Client: The target is tobacco pathogenesis-related protein R, major form: ATFDIVNKCTYTVWAAASPGGGRRLDSGQSWSINVNPGTVQARIWGRTNCNFDGSGRGNCETGDCNGMLECQGYGKAPNTLAEFALNQPNQDFVDISLVDGFNIPMEFSPTNGGCRNLRCTAPINEQCPAQLKTQGGCNNPCTVIKTNEYCCTNGPGSCGPTDLSRFFKERCPDAYSYPQDDPTSLFTCPSGTNYRVVFCP

The starting minibinder is: QKMTDYERFVELAQKFADKQGVELKDVSGYEPTTEMYFFVINRANLTDEEAKEFYIAWKRLVWEIEN

Here is the predicted structure of the unmutated complex.
Amino acid sequence: ATFDIVNKCTYTVWAAASPGGGRRLDSGQSWSINVNPGTVQARIWGRTNCNFDGSGRGNCETGDCNGMLECQGYGKAPNTLAEFALNQPNQDFVDISLVDGFNIPMEFSPTNGGCRNLRCTAPINEQCPAQLKTQGGCNNPCTVIKTNEYCCTNGPGSCGPTDLSRFFKERCPDAYSYPQDDPTSLFTCPSGTNYRVVFCP
Amino acid sequence: QKMTDYERFVELAQKFADKQGVELKDVSGYEPTTEMYFFVINRANLTDEEAKEFYIAWKRLVWEIEN
Repeated sequence: ATFDIVNKCTYTVWAAASPGGGRRLDSGQSWSINVNPGTVQARIWGRTNCNFDGSGRGNCETGDCNGMLECQGYGKAPNTLAEFALNQPNQDFVDISLVDGFNIPMEFSPTNGGCRNLRCTAPINEQCPAQLKTQGGCNNPCTVIKTNEYCCTNGPGSCGPTDLSRFFKERCPDAYSYPQDDPTSLFTCPSGTNYRVVFCP
Repeated sequence: QKMTDYERFVELAQKFADKQGVELKDVSGYEPTTEMYFFVINRANLTDEEAKEFYIAWKRLVWEIEN
């Protein structure tokens, strides 16, 4: 599948993909990547306030992937995530997830209109509860408070929405607000769908 | 009784291996450093709802391992 990654923010975003690597996107720039059929556990996110040297080593304020320009794995919270699994086998699973927090507004949508457009564009950073605020973003409560109530680590059905997860869910109803938020957060597209991820749509 | 995310994942993997007439060990990997199975099963005979159920179980297991 083809993923078109577009930066419509007024600031530079260092796009990241696992798989896919990473690339600097100045305002208005785009990056197209191909993701192999059958790919699972895949993520696209944006990184902010990065500094990289000529060898592609440095760090980012949000979404940092072990200080590498070309990510070889997942980023560090907070980061708004586009998550997907392709060709399973007749459908793709897609979501926006805030379980690793929020940094950049995002749209994650099919390019041909065959399934739902996913958006999370509310002013989450501006309205972030004080206990969840962090440099450049808004943490999910699971990042800050490592209990089953927030992290859902005691098996199926062991957790539910909380006042802190509702902060995210009310602002981005289609996005995961806590780890077991599947019924309102996980969506499908036909196998073979191509996608667009837009920062600051 | 509350099942762990790993037990739920294995339960579904076993169910789907049985549906395909194969042994679980032949369609899944075992990672000795975590002592857990991961699942590489042909999903062609699963309904869309079964495939979604299995995906959710796997997603939750991965989350638990990573957190």

Where do they meet?

Consultant: Mainly along binder helix 3, which crosses the target's nonpolar Phe93 and Leu186, acidic Glu83 and Asp182, and a patch around Val99 and Pro179. Helix 1 reaches the target loop at Gly155, and helix 2 the loop at Gln88. Every structure and binding effect here is computed, not measured. Each variant builds on the best design so far, the template.

Client: What does Val62→Leu/Trp63→Tyr/Glu66→Arg do?

Consultant: It is predicted to be neutral, so the template stays. On helix 3, Leu62 still meets target Gln41. Tyr63 covers the target's Val99 patch but loses tryptophan's hydrogen bond to the Cys151 backbone. Arg66 gains a salt bridge to target Asp100, perhaps compensating.

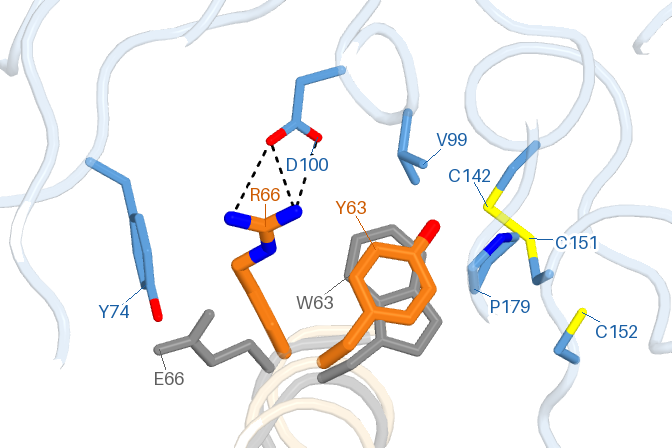
Trp63→Tyr/Glu66→Arg near target Val99, Asp100 and Cys151, with old side chains gray, new ones orange and target residues blue. The close-ups each come from a single predicted structure, whose polar contacts are dashed; some don't hold up in repeat predictions, and the text doesn't count them.

Client: And Lys52→Leu/Tyr55→Leu/Trp58→Leu?

Consultant: This is predicted to impair binding and is dropped. Positions 52 and 58 keep their partners, but Leu55, midway along helix 3, loses target Leu186. Leucine may be too short to span the surface tyrosine covers.

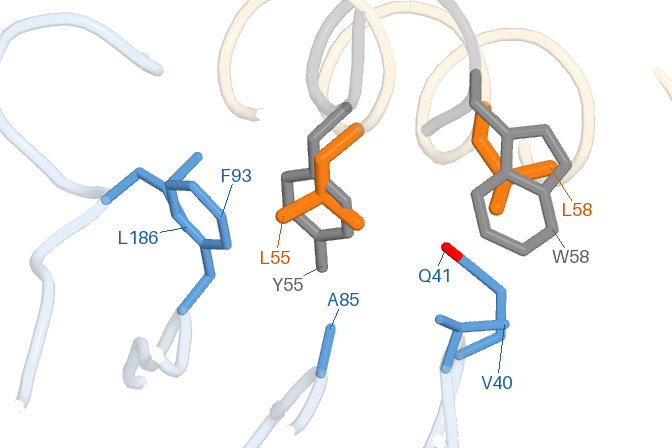
Tyr55→Leu/Trp58→Leu beside target Val40, Phe93 and Leu186.

Client: What about Asp5→Tyr/Trp58→Tyr/Arg60→His?

Consultant: It is predicted to improve binding and becomes the template. On helix 1, Asp5 merely rests against target Gly155, whereas Tyr5 hydrogen-bonds to target Gln180 and the Cys152 and Gly155 backbones. Tyr58 adds a hydrogen bond to target Gln41, and His60 trades a salt bridge with target Asp182 for a hydrogen bond. Polar rings may suit these loops, though no replacement earns sole credit.

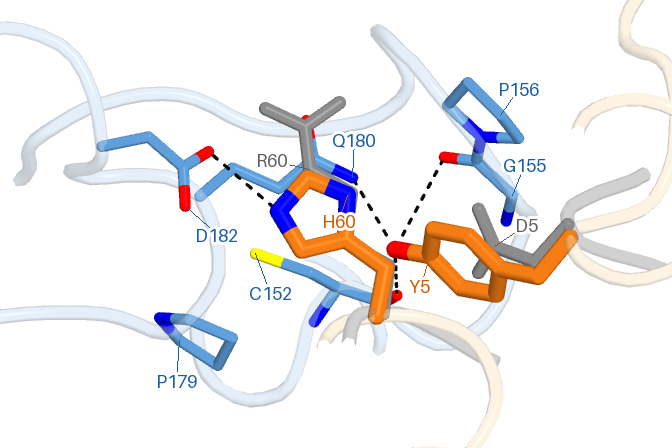
Asp5→Tyr/Arg60→His with target Cys152, Gly155, Gln180 and Asp182.

Client: How does Tyr6→Lys/Asp26→Pro/Ala44→Val fare?

Consultant: It is far superior by the score and is carried forward. Position 6 lies in helix 1, the others in loops, and none steadily contacts the target before or after. Elsewhere, binder Tyr37 gains a hydrogen bond to target Gln88, and binder Phe38 meets target Val40. Helix 2 may sit better, but the contacts give no direct explanation.

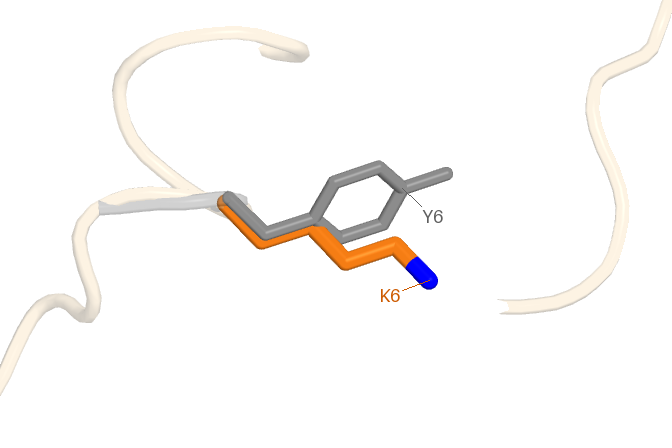
Tyr6→Lys, with no target residue close enough to draw.

Client: What happens with Lys25→Ser/Ala51→Ser/Tyr58→Trp?

Consultant: Predicted binding hardly changes, and the template stands. Loop residue 25 makes no lasting contact. Ser51 gains a hydrogen bond to target Gln91 while Trp58 gives up the one to target Gln41, possibly an even trade.

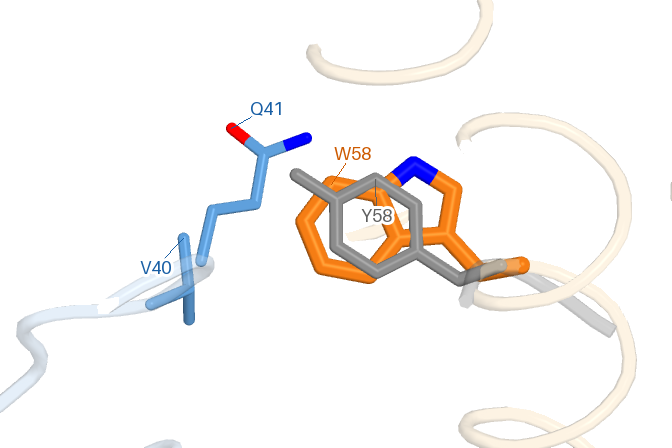
Tyr58→Trp beside target Val40 and Gln41.

Client: And Lys52→Leu/Val62→Tyr/Trp63→Val?

Consultant: That is predicted to destabilize the complex and is set aside. Small Val63 keeps target Pro179 but loses Val99, Cys142 and Cys151, suggesting that this patch needs a broad ring. Leu52 also forfeits lysine's hydrogen bond to the target's Leu186 backbone, while Tyr62 finds no new partner.

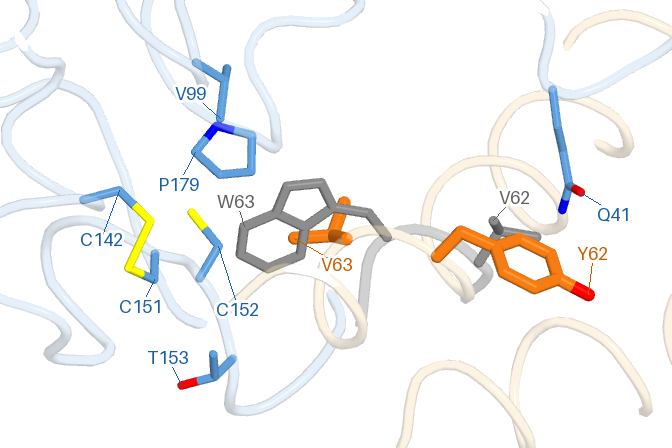
Trp63→Val/Val62→Tyr among target Gln41, Val99, Cys142 and Pro179.

Client: What of Lys52→Leu/Tyr58→Phe/His60→Arg?

Consultant: It is inferior by the score, so the template remains. Leu52 loses target Leu186, and Phe58 loses target Val40 and, lacking a hydroxyl, the Gln41 hydrogen bond. Arg60 restores the salt bridge to target Asp182 without rescuing the variant.

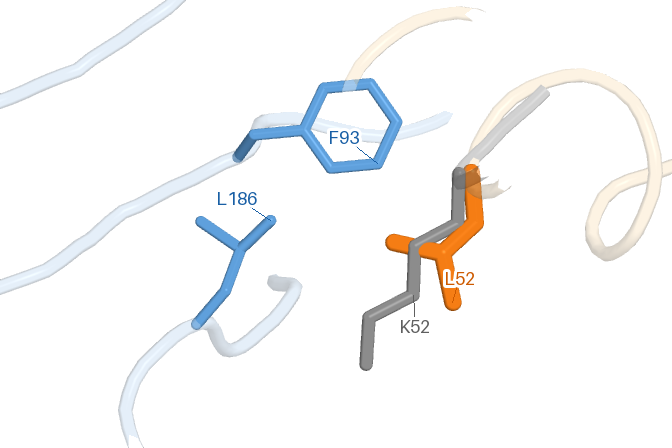
Lys52→Leu beside target Phe93 and Leu186.

Client: How about Pro32→Asp/Phe38→Leu/Glu66→Asp?

Consultant: This is predicted to stabilize the complex, giving a new template. Loop residue 32 stays off the interface, Leu38 on helix 2 largely withdraws from target Val40, and the shorter Asp66 loses a salt bridge to target Arg43. Binder Ile41 gains target Pro89, but the contacts do not readily explain the improvement.

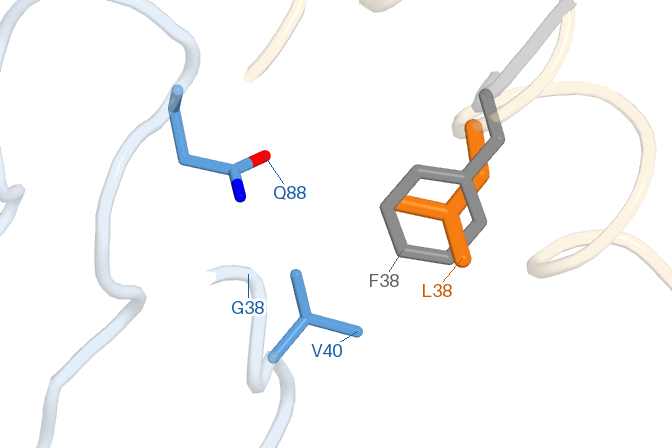
Phe38→Leu near target Gly38, Val40 and Gln88.

Client: And Asp48→Ser/Lys59→Tyr/His60→Ser?

Consultant: The combination is predicted to be deleterious and is not kept. Ser48 retains a backbone hydrogen bond to target Gln91. Uncharged Tyr59 replaces salt bridges to target Glu83 and Asp95 with a hydrogen bond to Glu83, and Ser60 falls short of target Gln180 and Asp182. Either loss on helix 3 could matter.

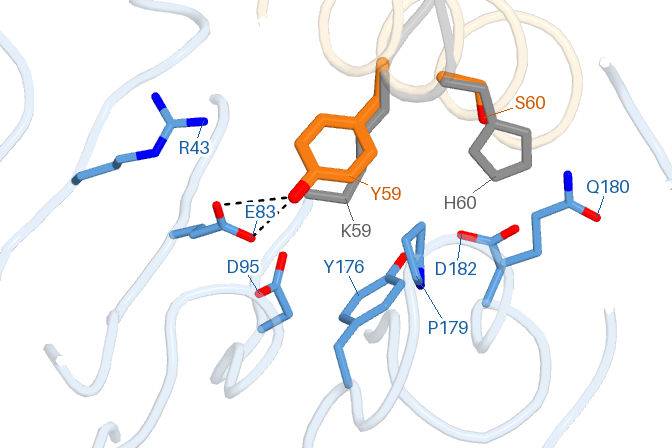
Lys59→Tyr/His60→Ser facing target Glu83, Asp95, Gln180 and Asp182.

Client: What does Ala51→Leu/Lys59→Val/His60→Met give?

Consultant: It is level by the score, leaving the template in place. Val59 also loses the salt bridges, but the larger Leu51 reaches target Gln91 and Phe93, and Met60 shifts to target Pro179. Added nonpolar contact may offset the lost charge pairing.

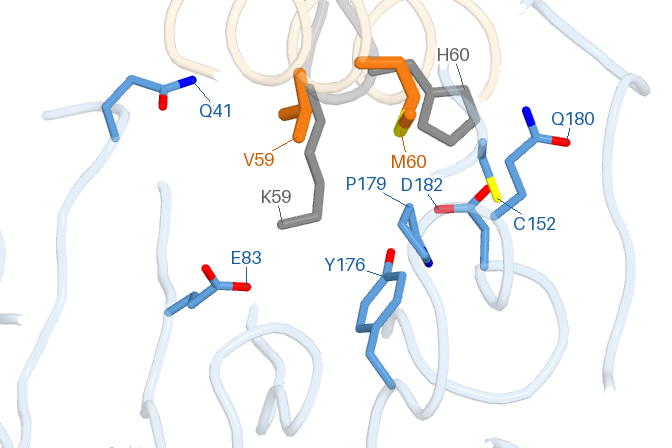
His60→Met/Lys59→Val near target Glu83, Pro179 and Asp182.

Client: And Gln1→Asp/Val62→Gln/Asp66→Phe?

Consultant: The predicted effect is neutral, and the template holds. Gln62 adds a hydrogen bond to target Gln41, which may only repay the cost of shedding water. Terminal residue 1 has no steady partner, and residue 66 only grazes the target either way.

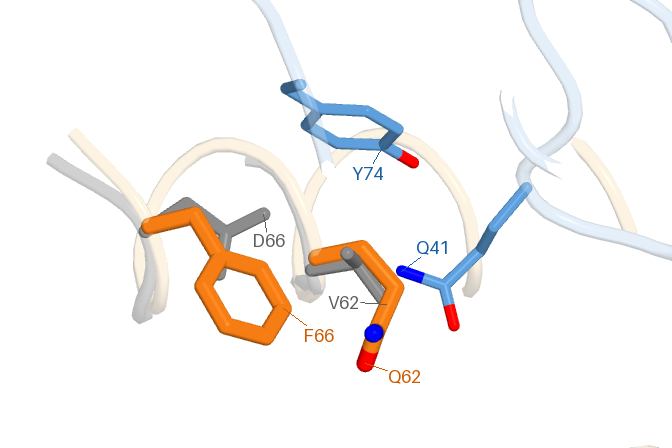
Val62→Gln/Asp66→Phe with target Gln41 and Tyr74.

Client: What about Tyr5→Asn/Ala51→Val/Val62→Ser?

Consultant: Binding is predicted to stay similar, so nothing carries forward. Asn5 keeps the hydrogen bond to target Cys152 but loses those to Gly155 and Gln180. Val51 reaches target Gln88 and Phe93, and Ser62 hydrogen-bonds to target Gln41, perhaps making up the difference.

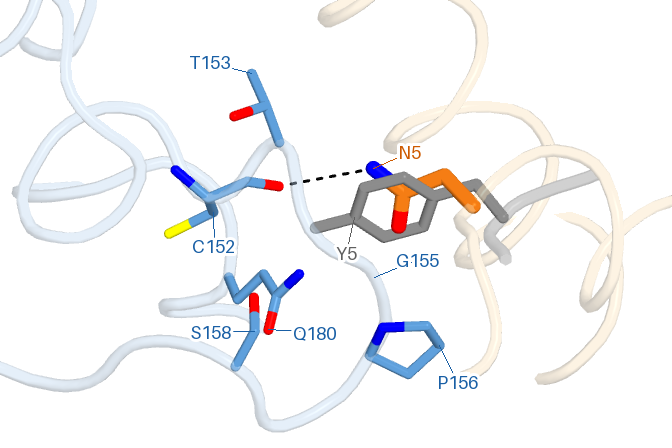
Tyr5→Asn beside target Cys152, Gly155 and Gln180.

Client: How does Met3→Leu/Ser28→Asp/Tyr58→Trp compare?

Consultant: It roughly ties by the score and is not adopted. Loop positions 3 and 28 make little or no contact. Tyr58 lacks its hydrogen bond in this template, and tryptophan lies against the same target residues, Val40 and Gln41.

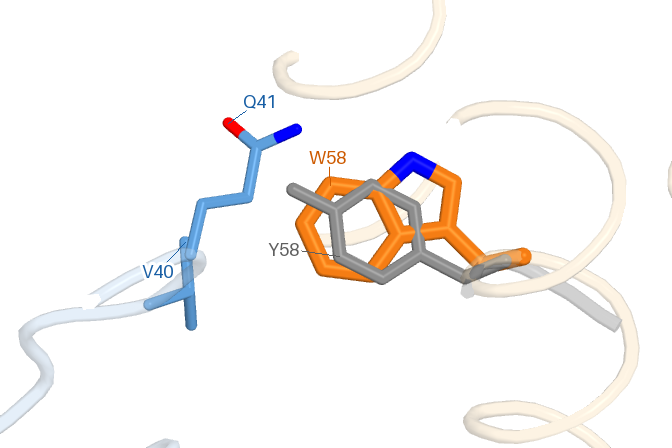
Tyr58→Trp against target Val40 and Gln41.

Client: And Met3→Leu/Tyr5→Asp/Tyr58→Phe?

Consultant: This is predicted to be neutral, so the template is unchanged. Leu3 remains peripheral, and Phe58 keeps target Val40 and Gln41. Asp5 still touches target Gly155 but loses all of tyrosine's hydrogen bonds, which suggests they are dispensable here.

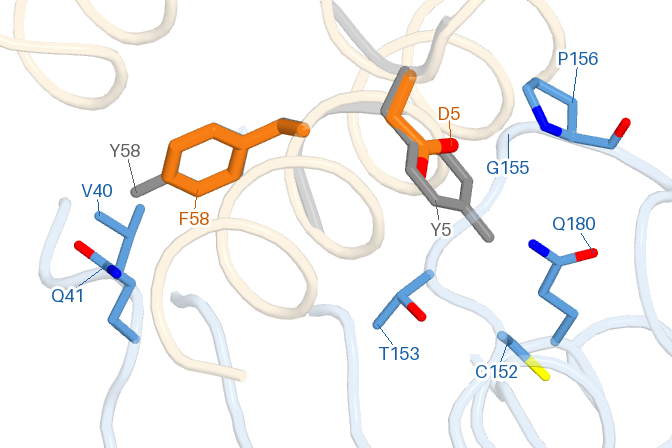
Tyr5→Asp/Tyr58→Phe near target Val40, Gln41, Cys152 and Gly155.

Client: What comes of Thr34→Asp/Ile41→Met/His60→Arg?

Consultant: It is predicted to impair binding and is discarded. On helix 2, Asp34 gains a hydrogen bond to target Gln41, while Met41 loses target Pro89. Arg60 again bridges to target Asp182 in an inferior variant, hinting that compact histidine fits better, though its effect is not isolated.

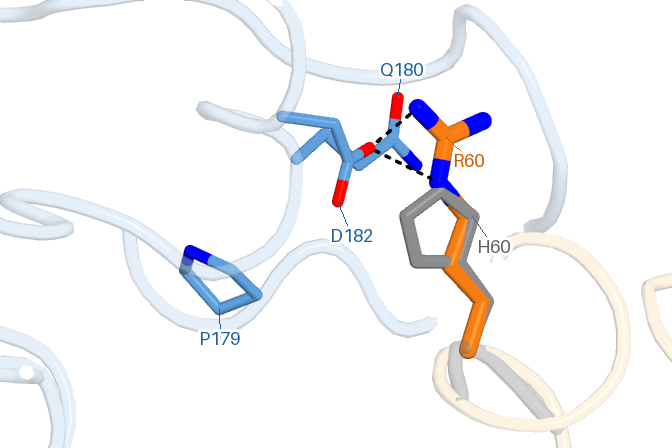
His60→Arg beside target Pro179, Gln180 and Asp182.

Client: And Gln1→Ser/Met3→Leu/Tyr55→Leu?

Consultant: It is predicted to destabilize the complex and is not retained. Positions 1 and 3 scarcely engage the target, but Leu55 keeps only target Phe93, losing Ala85 and Leu186. Binder Lys52, Lys59 and His60 also shed contacts. As in the earlier Leu55 variant, the missing ring is the likeliest cause.

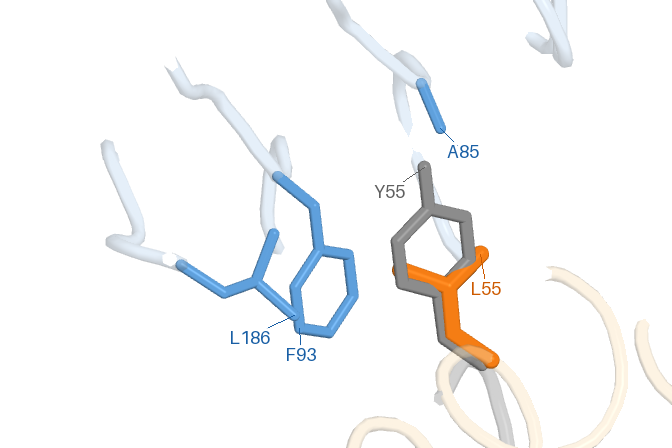
Tyr55→Leu with target Ala85, Phe93 and Leu186.

Client: Which design is best overall?

Consultant: The one combining Asp5→Tyr/Trp58→Tyr/Arg60→His, Tyr6→Lys/Asp26→Pro/Ala44→Val and Pro32→Asp/Phe38→Leu/Glu66→Asp. It is far superior to the start by the score, with a confidently predicted interface.

Its sequence is: QKMTYKERFVELAQKFADKQGVELKPVSGYEDTTEMYLFVINRVNLTDEEAKEFYIAYKHLVWEIDN

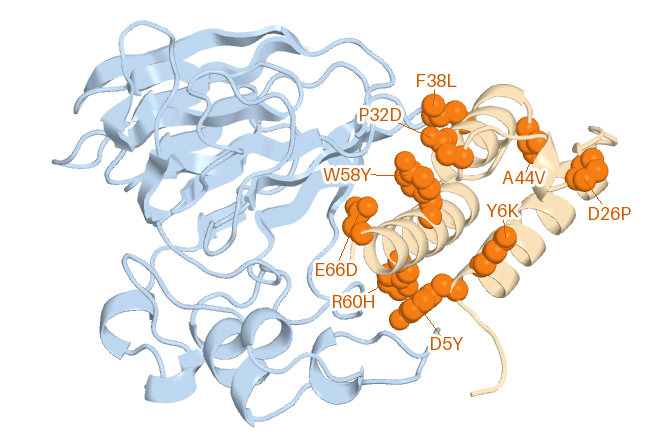
The final complex, with the target pale blue, the binder pale orange and side chains that differ from the start as orange spheres.

Client: So what does this target want from a binder?

Consultant: The predictions favor aromatic anchors on helix 3: Tyr55 across target Ala85, Phe93 and Leu186, and a large ring at 63 against target Val99, Cys142 and Pro179. They also favor Lys52 beside target Phe93 and Leu186, and His60 at target Asp182. Lys59 complements target Glu83 and Asp95, though nonpolar contacts nearby may substitute. Binder Tyr37 and Ile41 add support at the target's Gln88 loop.

Position 58 accepts different aromatics, 5 and 62 tolerate variety, and positions outside the interface can matter greatly. Because replacements come in groups, these preferences are inferences, but the predictions discourage leucine at 52 or 55, valine at 63, arginine at 60, and stripping the contacts of 59 and 60 without compensation.